The target is glutaredoxin from Halanaerobium: MSLIGKIKNMINQKKIIYSSEVCSDCQLAEKFFKNNKIDIEIKHIENQENRKELKKRHGKVLVPTIILGNDKFIGFEQNKDMIKKKLNL

The starting binder is a nanobody: QVQLVETGGGSVQAGDSLTLSCAASERLSSSSDVGWYRQVPGKEREPVAALFASFGTTNYADSVEGRFTISRDNAKNTMYLRMSSLKPEDTAVYYCAAVHVSRDGYYRFYWGQGTQVTVSS

Predicted complex (target, then binder):
């Protein structure tokens, strides 16, 4: 596998959720990932570095923001069907 | 843009009660989630209480459960944290927070400026 192919594989396996303890849609998303045994990095925006990172992407702190490989979903319930499809569920 | 302003902080003795208020500059939707955080210098803000509007439930940190009560008055656009049986370890800056759905359909997270609560032994 080429170096470029290795980098593409790492990007395609990237799973991150920017989440908040005070966010019902975030709690639904985290529960969904846990129940389906999806290995996803949870970045709580209560942490300043996570909040800064998220704000750079949108100028605002939008929760949940879900990264699945090259796809980005803002909001969980409104994107649930597409998230399921992306995850082959 | 929503602004949240906390009031009601102050210095009290251990065992006392104190109620914090949080006024929002714009009407929050009834589906907005609201919460309270606290921060001790040198540490990250930690969640204390949350009111999940869409679930109709509340959640509390273990350290405050049974002593603190979150509530909101949608007509006054105000959120509250009633704190009883206060302990020195409750000393912190308290921040209210909201996750507000705007007209564009996105949930935005806001915090207030904070109010100091100091509990002496």
């Amino acid at each position: 596998m080429s170096l470029i192919g290795k980098i593409k594989n790492m990007i395609n396996q990237k799973k991150i959720i920017y989440s908040s303890e005070v966010c019902s849609d975030c709690q639904l998303a985290e529960k969904f990932f846990k129940n389906n045994k999806i290995d996803i990095e949870i970045k709580h925006i209560e942490n300043q570095e996570n909040r800064k990172e998220l704000k750079k992407r949108h100028g605002k702190v939008l929760v949940p923001t879900i990264i699945l490989g090259n796809d980005k979903f803002i909001g969980f319930e409104q994107n649930k069907d597409m998230i399921k499809k992306k995850l082959n569920l | 843009q929503v602004q949240l302003v906390e009031t009601g902080g102050g210095s009290v003795q251990a065992g006392d009660s104190l109620t914090l208020s949080c006024a929002a500059s714009e009407r929050l939707s009834s589906s907005s989630d609201v919460g309270w955080y606290r921060q001790v210098p040198g540490k990250e803000r930690e969640p204390v209480a949350a009111l999940f509007a869409s679930f109709g439930t509340t959640n509390y940190a273990d350290s405050v459960e049974g002593r603190f009560t979150i509530s909101r008055d949608n007509a006054k656009n105000t959120m509250y944290l009633r704190m009883s049986s206060l302990k020195p370890e409750d000393t912190a800056v308290y921040y209210c927070a909201a996750v507000h759905v705007s007209r564009d359909g996105y949930y935005r997270f806001y915090w207030g400026q904070g109010t100091q609560v100091t509990v002496s032994s």

With each chain numbered sequentially, the site spans the target's S20–C23 loop, the helix bearing S24 to L28, and the K60–V63 loop, flanked by I45, E46 and I74. The nanobody's CDR1 and CDR2 gather around target S24, while CDR3 pairs backbone to backbone with target V61 and V63. All structures and effects here are computed by a model, with nothing measured in a laboratory. Each candidate derives from the best design so far, called the parent.

With S54L+Y107P, predicted affinity is much higher, and this candidate becomes the parent. In CDR2, L54 trades a hydrogen bond to target S24 for packing against S24 and L28. In CDR3, P107 keeps the backbone bond to target V63 and adds packing against V63 and I74. Either gain in nonpolar contact could be responsible.

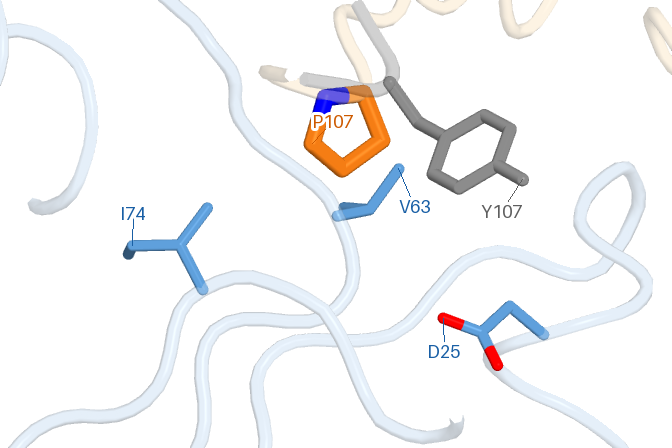
Y107P beside target D25, V63 and I74, with the old side chain gray, the new one orange and target residues blue. The close-ups each come from a single predicted structure, whose polar contacts are dashed; the discussion ignores those that don't recur across predictions.

F52Y+P107F leaves predicted affinity about level, so the parent stays. Y52 in CDR2 adds a hydrogen bond to the backbone of target E21, while F107 loses proline's packing. A gain and a loss may be cancelling.

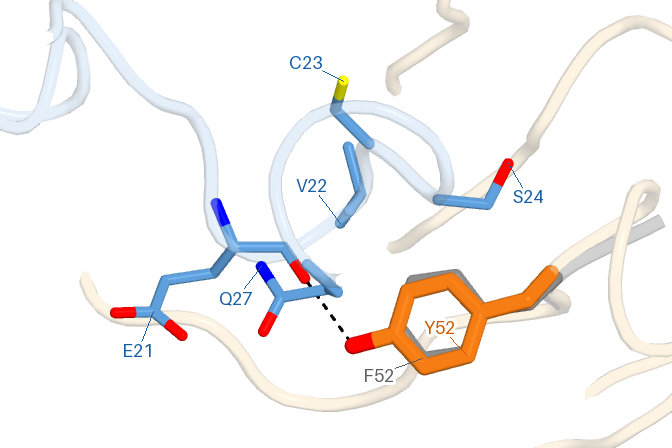
F52Y with target E21–S24 and Q27.

L54F+V99M is computed to be strongly unfavorable. No reliable complex emerges, so contacts cannot explain why. Both side chains grow, and crowding is plausible where V99 of CDR3 meets target C23 and V63.

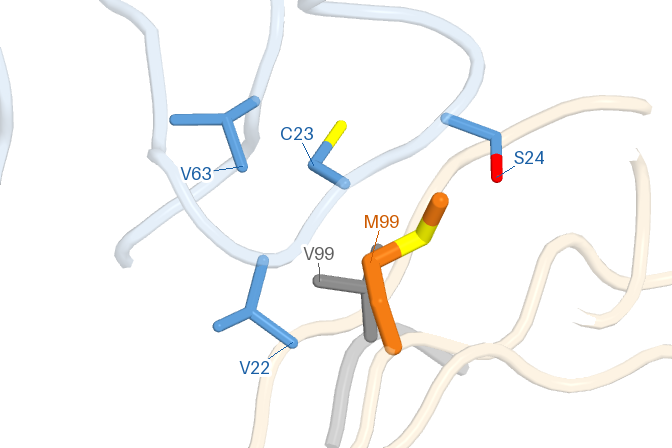
V99M near target V22–S24 and V63.

By the model, F55R+V99Y+P107A+R108L is far less likely to bind, and its placement is uncertain. It puts a charge beside target L28 and again enlarges binder residue 99, but the four effects cannot be separated.

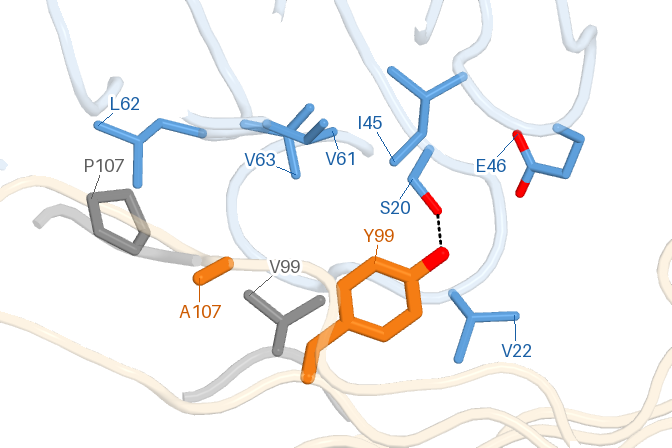
V99Y+P107A among target S20, V22, I45, E46 and V61–V63.

F52Y+A53F is computed to be favorable and is carried forward. Y52 again reaches the backbone of target E21, presumably through its hydroxyl, while its ring still covers V22–S24 and Q27. F53 only grazes target S24, but neighboring L54 gains a backbone hydrogen bond to S24 and contact with D25. The whole CDR2 loop may sit better.

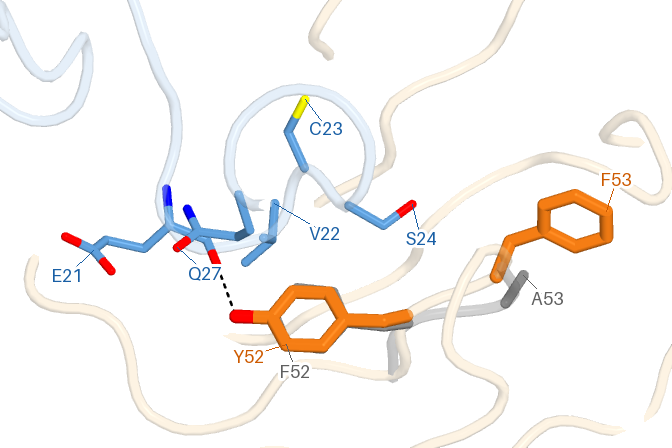
F52Y+A53F against target E21–S24 and Q27.

For Y52G+F55I+A97Y+Y106S, predicted affinity is far lower, with no dependable binding geometry. Three aromatic contacts are stripped back while a large ring replaces the small A97 near target V22, so lost packing and crowding are both possible.

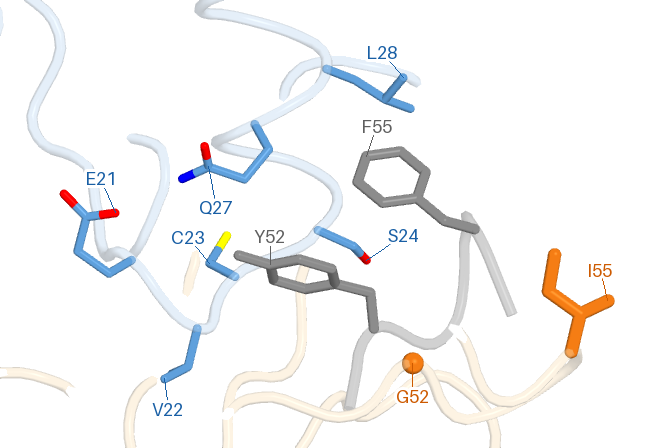
F55I+Y52G overlaid on the parent's pose, with target E21–S24, Q27 and L28.

F55I+R108L is computed to be roughly neutral and is not kept. L108 removes a positive charge from beside target K60, which should ease repulsion. Perhaps offsetting this, I55 gives up target Q27, and binder Y106 loses target I74.

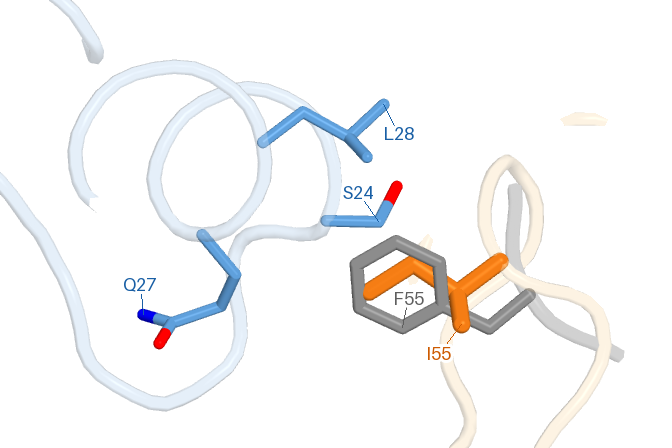
F55I beside target S24, Q27 and L28.

The candidate D104Y+F109L has lower predicted affinity. L109 preserves the backbone bond to target V61 and the contact with I45, but no longer reaches S20 or V22. Since binder D104 merely brushed target K60, the missing phenyl ring is the likelier cause.

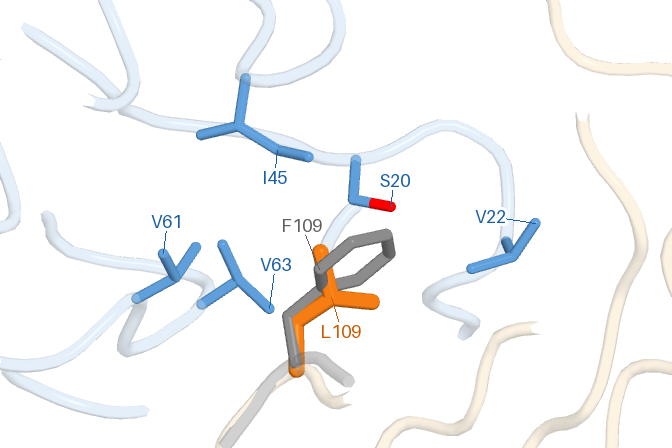
F109L among target S20, V22, I45, V61 and V63.

A50I+F53L+F55Y+F109T is computed to be highly unfavorable, and the model cannot place it with confidence. A small polar threonine is unlikely to fill the space of F109, although the three CDR2 substitutions may also contribute.

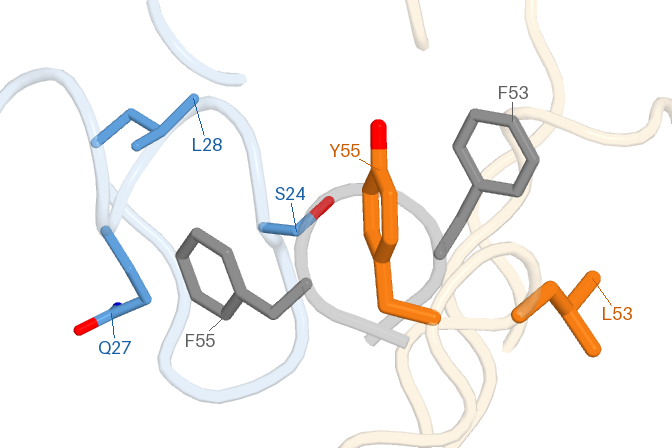
F55Y+F53L superposed on the parent's pose, near target S24, Q27 and L28.

L54Y+F55V makes binding less likely, by the model. Y54 retains only its packing against target S24, V55 scarcely reaches target L28, and binder Y52 loses target Q27. CDR2 appears to loosen its hold on the helix.

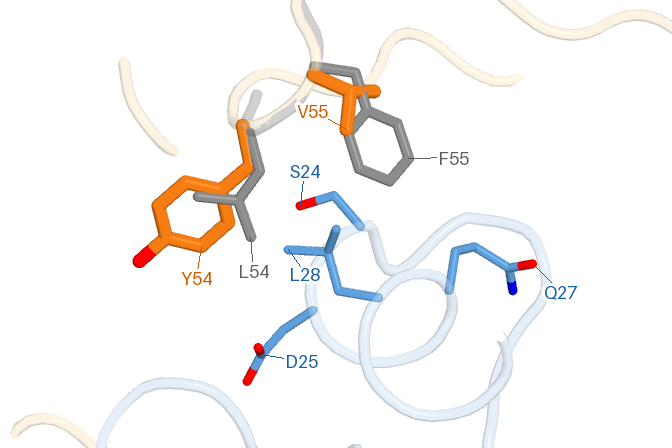
L54Y+F55V facing target S24, D25, Q27 and L28.

With G35L+R108K, predicted affinity is much lower, and no trustworthy complex results. Lysine conserves the charge at 108, so suspicion falls on CDR1, where G35 lies near target V22 and may leave no room for leucine.

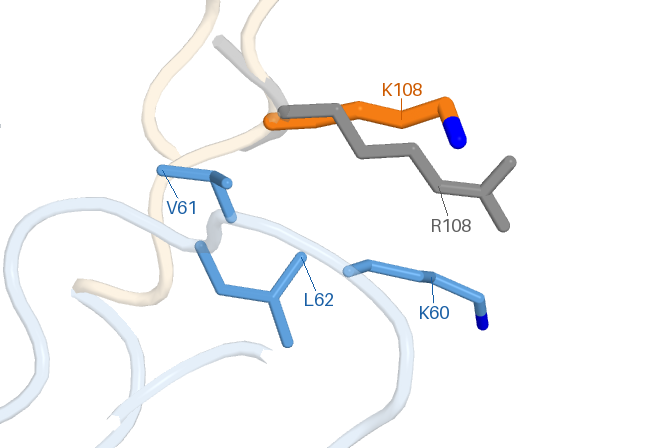
R108K laid onto the parent's pose, with target K60–L62.

F55K+G105A is computed to be unfavorable. K55 makes no lasting contact with the helix that phenylalanine covered, and binder D33 and Y52 both lose target C23. A105 only skims target Q78. A flexible, charged side chain seems a poor partner for the surface around target L28.

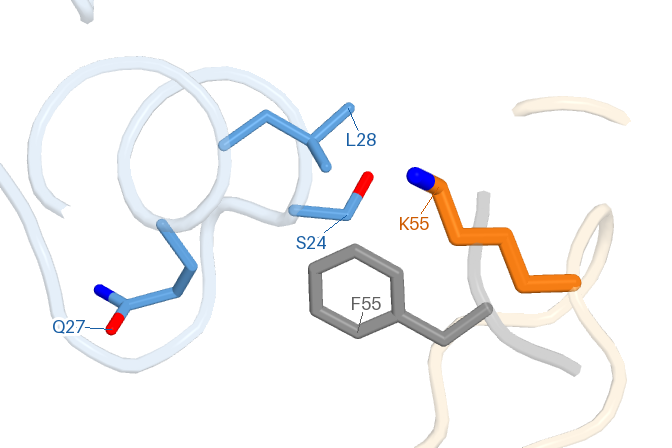
F55K near target S24, Q27 and L28.

For F55I+V101G+Y106E+R108L, predicted affinity is higher, making this the new parent. E106 forms a salt bridge with target K60, and both E106 and L108 lie against target L62. Attraction thus replaces the like-charge pairing of binder R108 with that lysine. Because F55I+R108L was neutral, the salt bridge is the likeliest source of the gain, though G101, which has no persistent target contact, could act through loop shape.

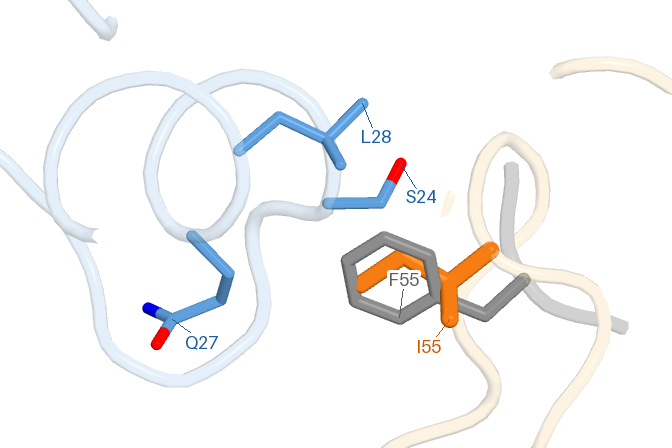
F55I with target S24, Q27 and L28.

S102T+P107Q is less likely to bind, by the model. Q107 keeps the backbone bond to target V63 and adds a hydrogen bond to D25, but surrenders packing against L62, V63 and I74. T102 loses only glancing contacts. The new polar bond apparently does not repay the lost hydrophobic fit.

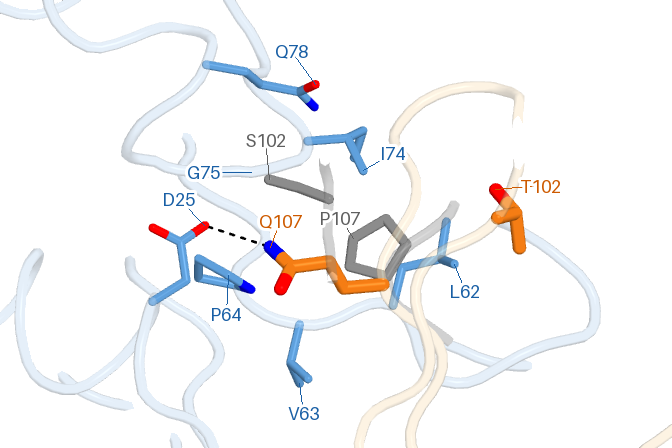
P107Q+S102T with target D25, L62–P64, I74, G75 and Q78.

A50V+Y52L+S102L+L108F gives lower predicted affinity. L52 lacks tyrosine's bond to target E21 and its contacts with C23 and Q27. V50 still meets target V22, while L102 and F108 add packing against target Q78 and K60 respectively. The losses at binder position 52 probably outweigh these additions.

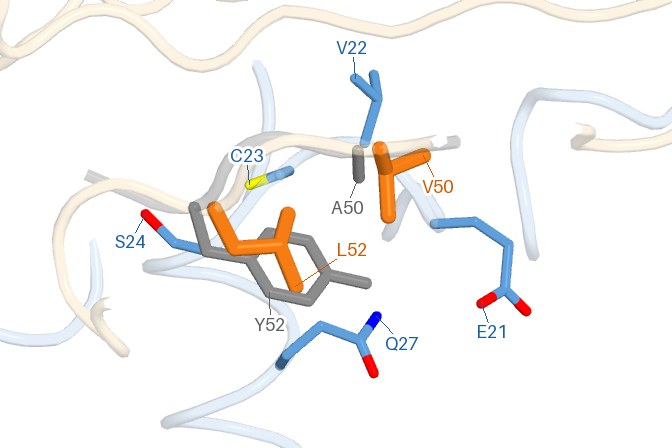
Y52L+A50V beside target E21–S24 and Q27.

H100Q+G105R leaves predicted affinity essentially unchanged, and the parent is retained. Neither CDR3 position engages the target steadily before or after, which fits their apparent tolerance.

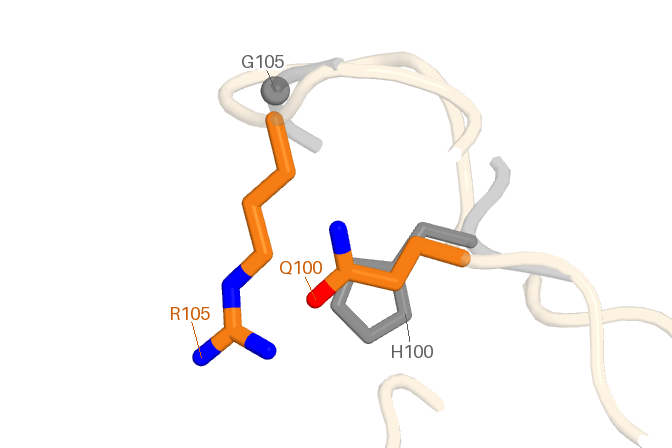
H100Q+G105R, with no target residue close enough to draw.

D33G+Y52D+L54V+F109V is computed to be very unfavorable and yields no credible arrangement. Four contact residues shrink at once, and D52 brings a negative charge toward target E21. Any of these could contribute.

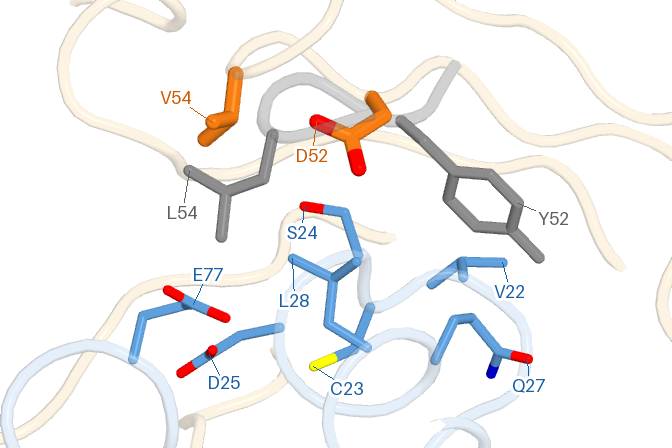
Y52D+L54V overlaid on the parent's pose, with target V22–D25, Q27, L28 and E77.

By the model, D33Y+P107L is much less likely to bind, and its position on the target is unresolved. In the parent, D33 hydrogen-bonds to both the backbone and side chain of target S24, an arrangement bulky tyrosine is unlikely to reproduce. Replacing proline may add to the cost.

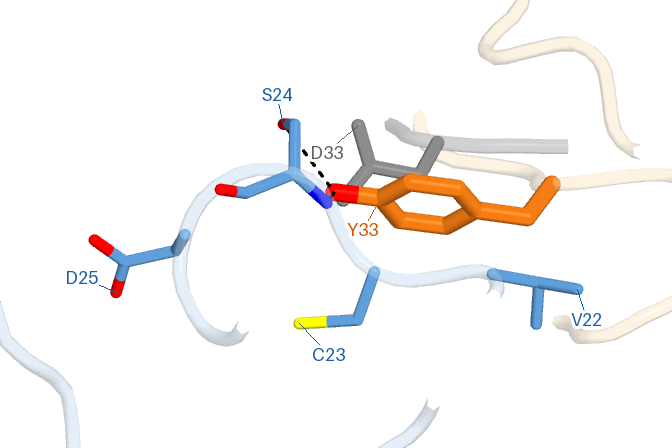
D33Y next to target V22–D25.

The best design overall carries F52Y+A53F+S54L+F55I+V101G+Y106E+Y107P+R108L, with a confidently modelled interface and much higher predicted affinity than the start: QVQLVETGGGSVQAGDSLTLSCAASERLSSSSDVGWYRQVPGKEREPVAALYFLIGTTNYADSVEGRFTISRDNAKNTMYLRMSSLKPEDTAVYYCAAVHGSRDGEPLFYWGQGTQVTVSS

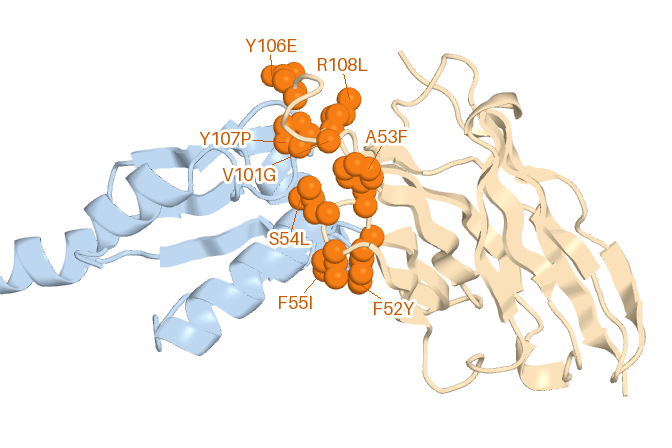
The final complex, with the target pale blue, the binder pale orange and side chains that differ from the start as orange spheres.

The predictions favor a binder that holds two neighboring surfaces, although every preference is inferred from combined substitutions. Along target E21–L28, they favor D33 for hydrogen bonds to S24, Y52 for a ring with a polar tip, and nonpolar side chains on the helix: leucine at 54 and isoleucine or phenylalanine at 55. Along target K60–V63, they favor backbone pairing through binder positions 107 and 109, with proline packing toward target I74 and phenylalanine spanning target V22, I45 and V61. Target K60 is best met by an acidic residue at 106 together with an uncharged one at 108. The predictions argue against added bulk at binder positions 33, 35 and 99, aromatic rings at 54, positive charge at 55, glutamine at 107, and smaller side chains at 52 and 109.